Reading an antibody interface, edit by edit

The target is an N-acetyltransferase domain-containing protein from Deinococcus, possibly just one domain of it: MLRRHWLTVMAGVGPDFLRLGIEEDGRLIGYTDLADLTRTSGEFGIALGDPAAWGQGRGTRAGRLMLAHAFGPLGLLEVRAEVHAPNARSHALMRRLGFVRAGEGEPDLYRGERVPVWRYHLTRDAFTF

The starting binder is an antibody Fv, with each chain numbered sequentially: VH: QVQLLESGAVLARPGTSVKISCKASGFTFNFPNAHWVKQRPGQGLEWIGGNYQQTGEIMYDPKFQGRVTITADTSTSTVFMELSSLRSEDTAVYYCARAFLLTLGYWGQGTLVTVSS VL: DIQMTQSPSSLSASVGDRVTITCKASQDIEDYLSWYQQKPEKAPKSLIYYTIFLSDGVPSRFSGSGSGTDYTLTISSLQPEDFATYYCLQLLSNPLTFGGGTKVEIK

Modelled complex:
């Protein structure tokens, strides 16, 4: 089991939901999850709670581990994500993980303001390096 | 069933060129994300270059000093590698491989190129 | 360029043995490490992707581990069909670079 990545399955596992803790040196620094899981699809999410972890590639590493799990062991054919339009860091992460823009979602609150939401999509066949 | 089929063995003289094809079948997508790998007799594997179809980028190992050209024909799901100014050390098996799940997941059967005077 | 140092270059083992092969990268490769098996006169076959995940059809006796610069392929109980040459590959940056290979032979 890899000690530097994500070593702990979170207790919040259900038939349509999977959340994994992101650990570095034994310390929890965030979460990544798959929501609305079916046998073939899910919605990817990630959150880094420690500001010190931002901008050091940890989101990319953790996200890629979750996607490798999603497309490999879980056998998903597609994964989607939603990002608020002003959230430049999350858009950059989506691009680094290989997601492509697939349209707009319902407007949502972002820092107290209703903003557009971008939809992203990634297929198993497109998940590569 | 996914397969990568390479073109047949080549006997070539030094200083000439060879062009190898790699046709993908069993995929439902329009073009492969293909890489080329060299293996000299009794030797290890060496990456030559890759065609990153999503971005249109083609990347090469500098060791081939501009002697290699990778191209693709998306209408036929075929990728090509042309190696020019052939030398005796270019005698090798050349594999095409397709990237999948953060690995070279699918491999062609290999094309033997023999360079002799 | 990222150098991959694979060891040992060869080993002899018996059926049922536990086999361990290592690759060391010259810099952190962020788990972008794959493993391949190659038998004589055959194309390589993908074994493990992203350090730990088994490729389709690969038996559970194969496992991968490691992080940063140090990576390991383990065969928990060697079988007759496992006598082959094994390679690692880093996929973090171009040029992609293979380890030198490990030939696993019958003792």
């Amino acid at each position: 089991m890899l000690r530097r990545h994500w070593l702990t399955v979170m207790a919040g596992v259900g038939p349509d939901f999977l959340r994994l803790g992101i650990e570095e040196d034994g310390r929890l620094i965030g979460y990544t999850d798959l929501a609305d899981l079916t046998r073939t699809s899910g919605e990817f999410g990630i959150a880094l709670g420690d500001p010190a972890a931002w901008g050091q590639g940890r989101g990319t590493r953790a996200g890629r581990l979750m996607l490798a799990h999603a497309f490999g062991p879980l056998g998903l054919l597609e994964v989607r994500a939603e990002v608020h339009a002003p959230n430049a860091r999350s858009h950059a992460l989506m691009r680094r993980l290989g997601f492509v823009r697939a349209g707009e979602g319902e407007p949502d609150l972002y820092r107290g303001e209703r903003v557009p939401v971008w939809r992203y999509h990634l297929t198993r066949d497109a998940f590569t390096f | 069933q996914v397969q990568l089929l390479e073109s047949g063995a080549v006997l070539a003289r030094p200083g000439t060129s060879v062009k190898i094809s790699c046709k993908a079948s069993g995929f439902t997508f329009n073009f492969p994300n293909a890489h080329w790998v060299k293996q000299r007799p009794g030797q290890g594997l060496e990456w030559i270059g890759g065609n990153y179809q999503q971005t249109g980028e083609i990347m090469y190992d500098p060791k081939f000093q501009g002697r290699v050209t990778i191209t693709a024909d998306t209408s036929t799901s075929t990728v090509f590698m042309e190696l020019s100014s052939l030398r005796s050390e270019d005698t090798a098996v050349y594999y095409c491989a397709r990237a999948f799940l953060l690995t070279l997941g699918y491999w062609g059967q290999g094309t033997l190129v023999t360079v002799s005077s | 360029d990222i150098q991959m140092t694979q060891s040992p270059s060869s080993l002899s083992a018996s059926v049922g043995d536990r086999v361990t092969i290592t690759c060391k990268a010259s810099q952190d490769i962020e788990d972008y490490l794959s493993w391949y098996q190659q038998k004589p006169e055959k194309a390589p076959k993908s074994l493990i992707y992203y350090t730990i995940f088994l490729s389709d059809g690969v038996p559970s006796r194969f496992s991968g581990s490691g992080s940063g610069t140090d990576y390991t392929l383990t065969i928990s109980s060697l079988q007759p069909e496992d006598f082959a040459t094994y390679y690692c590959l880093q996929l973090l940056s171009n040029p992609l670079t293979f380890g030198g290979g490990t030939k696993v032979e019958i003792k």

The site includes a helical stretch of the target, from R61 to P73, and its tail, from R124 to the terminal F129. The light chain faces the helix, heavy-chain CDR-H3 meets the tail, and both chains surround F129. All structures and binding effects here come from computer modelling, not measurement. Each candidate is compared with the working design, the best so far.

Problem. Heavy-chain L104, in CDR-H3, packs against target F129. What does L104→V do?

Solution. It is predicted to weaken binding greatly, and the model finds no reliable pose. Valine is shorter and branches nearer the backbone, so it probably cannot fill the same space beside the ring. Leucine stays.

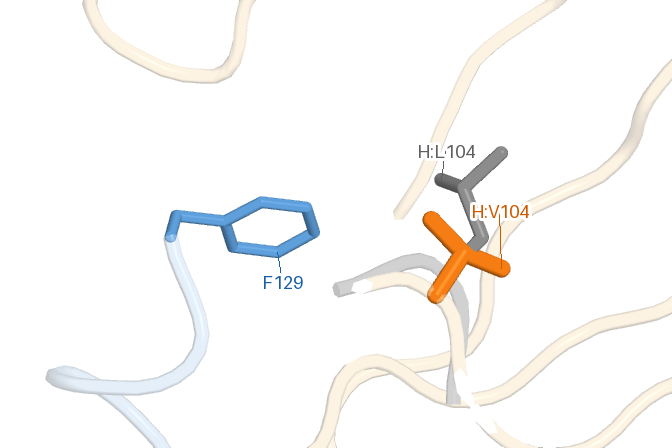
Heavy-chain L104→V beside target F129, with the old side chain gray, the new one orange and target residues blue. In every panel, a dashed line is a polar contact in that particular model; the discussion ignores those that don't recur across predictions.

Problem. Light-chain Y49, a framework residue, hydrogen-bonds to the backbone of target A68. How does Y49→H fare?

Solution. This candidate is predicted to bind far worse and is dropped. Its placement is uncertain, but histidine may lack the reach and bulk that tyrosine offers the helix.

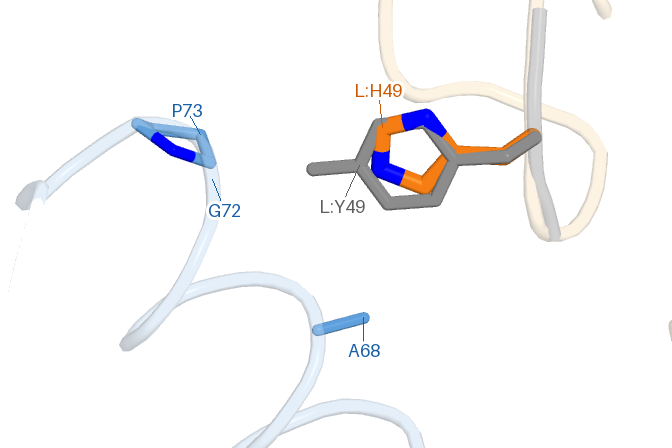
Light-chain Y49→H near target A68, G72 and P73.

Problem. Heavy-chain L102 lies against target R64, F127, T128 and F129, while its neighbor T103 grazes F129. What follows from heavy-chain L102→R/T103→V with light-chain Y49→M, at the A68 contact?

Solution. The combination is expected to hurt badly and is discarded. No dependable complex emerges. Arginine could repel R64, and methionine lacks tyrosine's hydroxyl, but the effects cannot be separated.

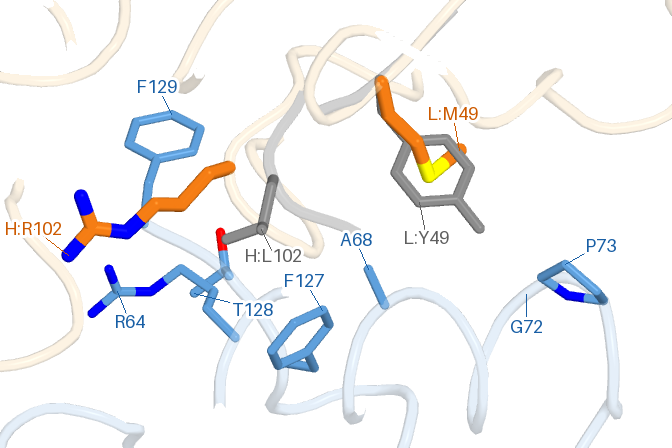
Heavy-chain L102→R and light-chain Y49→M with target R64, A68, P73 and F127 to F129.

Problem. Light-chain D31, in CDR-L1, has no consistent contact with the target. What happens with D31→E?

Solution. The edit is predicted to strengthen binding and enters the working design. E31 forms a salt bridge with target R61, and light-chain E30 gains one with R64. The extra methylene probably brings the same negative charge within reach.

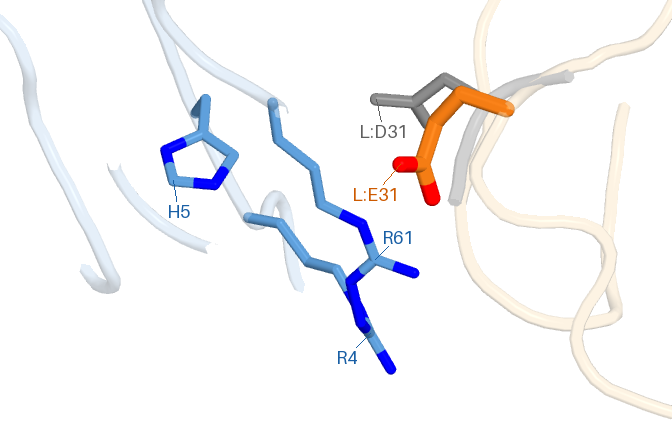
Light-chain D31→E near target R4, H5 and R61.

Problem. Heavy-chain F31, in CDR-H1, also lacks a lasting target contact. What comes of F31→S?

Solution. Predicted binding is essentially unchanged, and the edit is not kept. Serine makes no steady contact either, which likely explains the indifference.

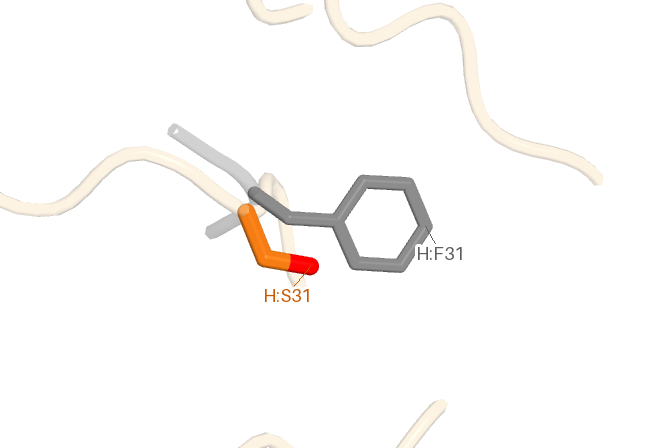
Heavy-chain F31→S, with no target residue close enough to draw.

Problem. Heavy-chain N33 brushes target T128, light-chain E31 pairs with R61, and light-chain Y49 bonds to A68. How does heavy-chain N33→T with light-chain E31→W/Y49→V compare?

Solution. Much weaker binding is predicted, so the working design stands. The model cannot settle on a pose. Tryptophan cannot form the salt bridge and valine cannot supply the hydrogen bond, though neither loss is tested alone here.

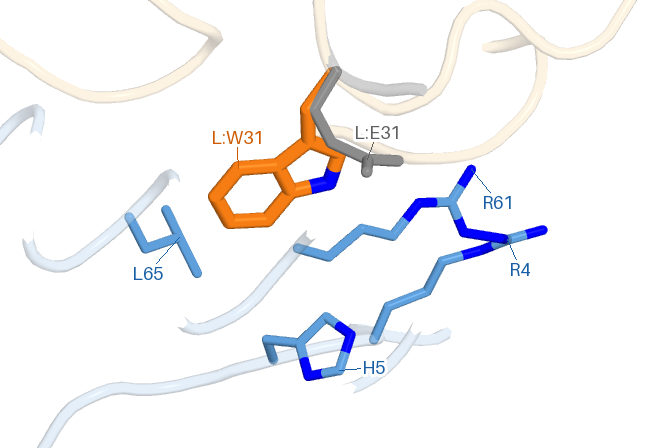
Light-chain E31→W near target R4, H5, R61 and L65.

Problem. Heavy-chain L102 rests on target F127 to F129. Light-chain E30 touches R61 and pairs with R64, while light-chain Y50 hydrogen-bonds to R64 and covers R64, L65 and A68. What about heavy-chain L102→E with light-chain E30→F/Y50→R?

Solution. These edits are expected to hurt severely, and none is retained. No trustworthy pose remains. Plausibly, putting charges against nonpolar surfaces and removing an arginine's acidic partner both contribute.

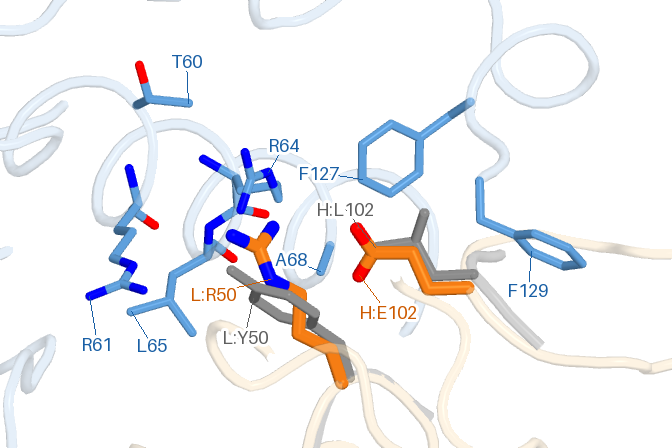
Heavy-chain L102→E and light-chain Y50→R with target R61, R64, L65, A68, F127 and F129.

Problem. Light-chain Y50, in CDR-L2, lies on target R64, L65 and A68 and hydrogen-bonds to R64. What does Y50→Q do alone?

Solution. It is predicted to weaken binding sharply and is set aside. The geometry is unresolved, but a flexible polar amide is probably a poor cover for the nonpolar L65 and A68.

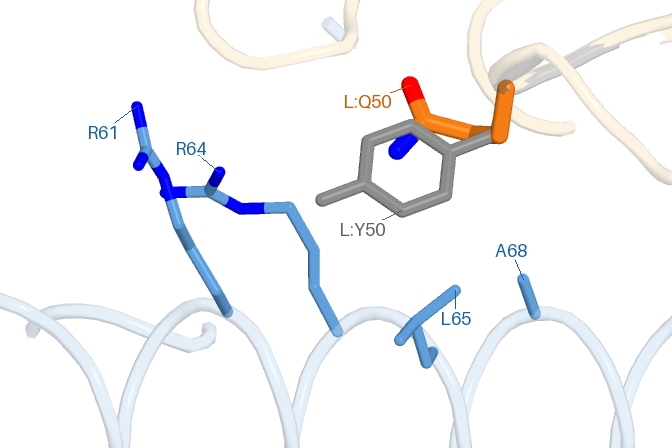
Light-chain Y50→Q beside target R61, R64, L65 and A68.

Problem. Heavy-chain Q54, in CDR-H2, just reaches target A126. What is the effect of Q54→N?

Solution. The prediction hardly moves, so glutamine remains. Asparagine skims A126 and T128, apparently trading one marginal contact for another.

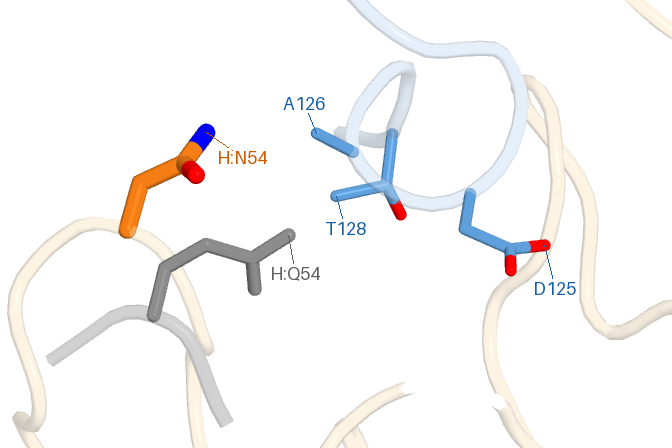
Heavy-chain Q54→N near target D125, A126 and T128.

Problem. Heavy-chain Q53 has no regular target contact. Light-chain Y32 and Y50 both touch and hydrogen-bond to target R64, and Y50 also covers L65 and A68. How does heavy-chain Q53→R with light-chain Y32→Q/Y50→V fare?

Solution. This candidate is predicted to bind better and becomes the working design. On the heavy chain, R53 lies along target A126 and T128 and makes a backbone-to-backbone hydrogen bond with F129. F100 gains a backbone hydrogen bond to T128, while L102 loses its F129 contact.

On the light chain, Q32 still touches R64 and V50 rests on A68, but the tyrosines' hydrogen bonds are gone. The new tail contacts may compensate, and valine, unlike glutamine, keeps position 50 nonpolar. No single edit can take the credit.

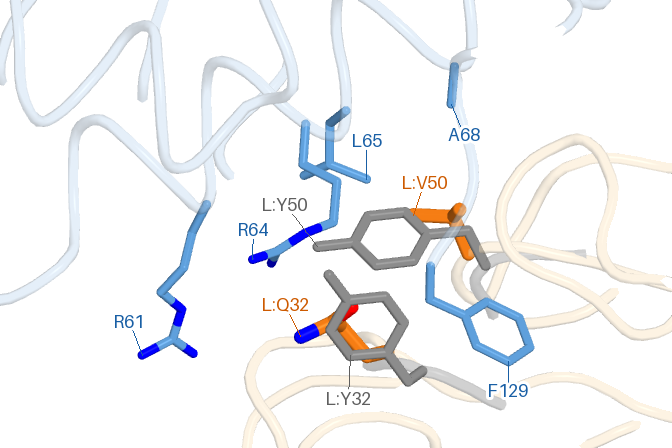
Light-chain Y32→Q/Y50→V with target R61, R64, L65, A68 and F129.

Problem. Light-chain L96, in CDR-L3, sits against target F129. What does L96→N change?

Solution. Binding is predicted to stay about level, and leucine is kept. Asparagine only grazes the ring, and heavy-chain F100 loses its bond to T128. However, heavy-chain L102 regains contact with F129, perhaps offsetting those losses.

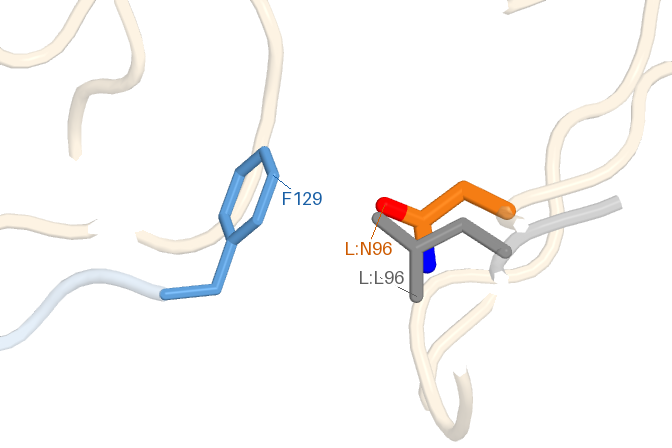
Light-chain L96→N beside target F129.

Problem. Heavy-chain F31 makes no steady contact, heavy-chain L102 touches target R64, F127 and T128, and light-chain Y49 now only skims A68, G72 and P73. What results from heavy-chain F31→R/L102→I with light-chain Y49→K?

Solution. The set is predicted to bind much worse and is abandoned. No credible pose is found. Isoleucine's branching or lysine's charge could fit poorly, but the cause is not isolated.

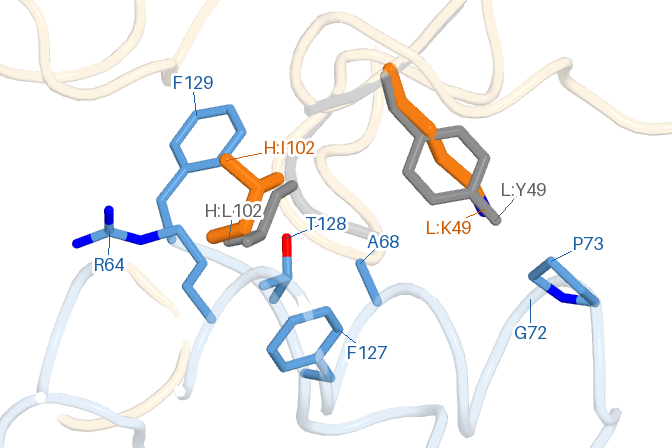
Heavy-chain L102→I and light-chain Y49→K with target R64, A68, P73 and F127 to F129.

Problem. Heavy-chain A99, in CDR-H3, packs against target F129. What happens with A99→F?

Solution. This edit is expected to hurt greatly, so alanine stays. The model loses any convincing placement. A second ring probably takes up the room F129 needs.

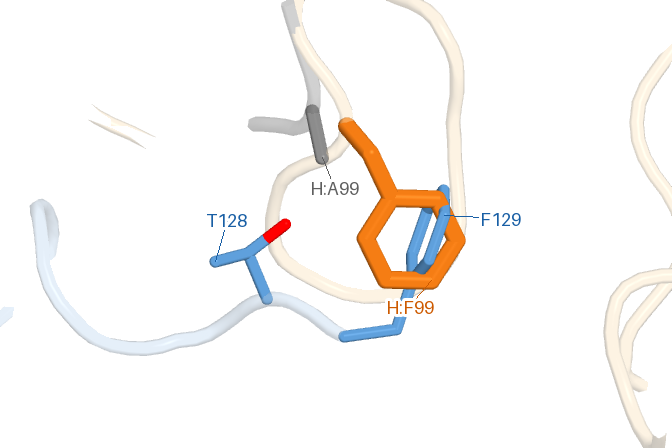
Heavy-chain A99→F beside target T128 and F129.

Problem. Heavy-chain F100 leans on target R124 and has a backbone hydrogen bond to T128. How does F100→E compare?

Solution. It is expected to help and joins the working design. Glutamate forms a salt bridge with R124 and preserves the T128 bond, although heavy-chain L101 loses its backbone bond with F127. An opposite charge seems to suit this arginine better than a ring does.

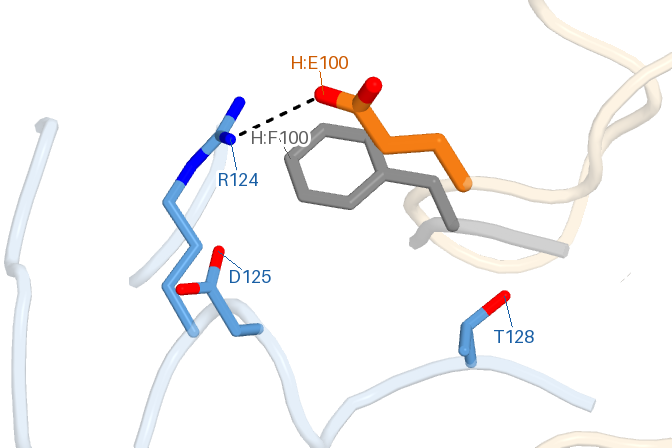
Heavy-chain F100→E near target R124, D125 and T128.

Problem. Heavy-chain F31 has no stable contact, heavy-chain T103 brushes target F129, and light-chain L91 packs against that ring. What comes of heavy-chain F31→S/T103→R with light-chain L91→A?

Solution. Together they are predicted to strengthen binding, and all are adopted. Light-chain A91 still touches F129, and heavy-chain S31 remains uninvolved. Heavy-chain L101 recovers its backbone bond with F127, while heavy-chain R53 loses one to the backbone of D125. Heavy-chain R103 sits near target R124, a pairing of like charges that would normally be unfavorable. The smaller alanine may let the tail settle, but the contacts do not clearly explain the gain.

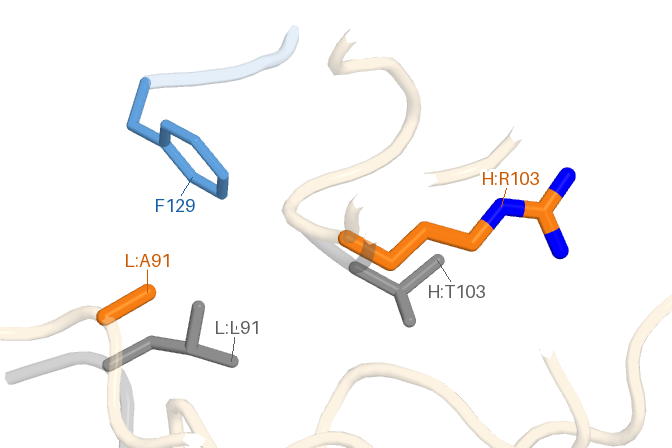
Light-chain L91→A and heavy-chain T103→R with target F129.

The best design overall carries heavy-chain F31→S/Q53→R/F100→E/T103→R and light-chain D31→E/Y32→Q/Y50→V/L91→A. It is predicted to bind far better than the start, with a confidently modelled interface: VH: QVQLLESGAVLARPGTSVKISCKASGFTFNSPNAHWVKQRPGQGLEWIGGNYRQTGEIMYDPKFQGRVTITADTSTSTVFMELSSLRSEDTAVYYCARAELLRLGYWGQGTLVTVSS VL: DIQMTQSPSSLSASVGDRVTITCKASQDIEEQLSWYQQKPEKAPKSLIYVTIFLSDGVPSRFSGSGSGTDYTLTISSLQPEDFATYYCLQALSNPLTFGGGTKVEIK

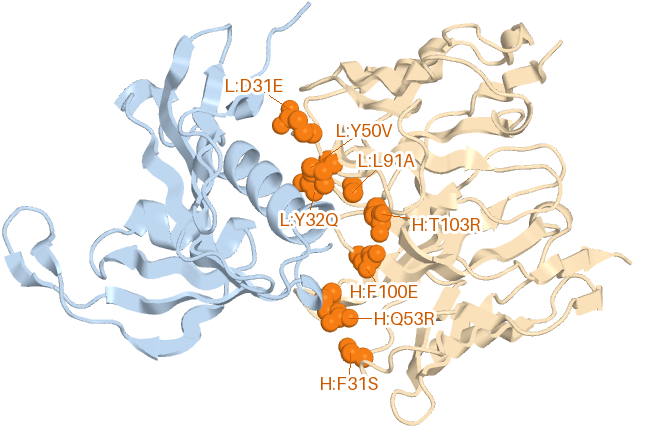
The whole final complex, with the target pale blue, the binder pale orange and side chains that differ from the start as orange spheres.

The predictions favor a fitted pocket for target F129, lined by heavy-chain H35, Y52, A99 and L104 and light-chain A91 and L96. Position 99 does best small and 104 as leucine, while light-chain 91 and 96 look more tolerant. Heavy-chain R53, E100 and L101 hold the tail through backbone hydrogen bonds.

They also favor acids facing the target's arginines: light-chain D28 and E31 for R61, light-chain E30 for R64, and heavy-chain E100 for R124. Along the helix, they point to nonpolar cover from light-chain V50 and F53.

The changes to avoid are bulk at heavy-chain 99, valine at heavy-chain 104 and glutamine at light-chain 50. Light-chain Y49 and heavy-chain L102 also appear best left alone, since every candidate replacing either is predicted to bind far worse, although only Y49→H is tested by itself.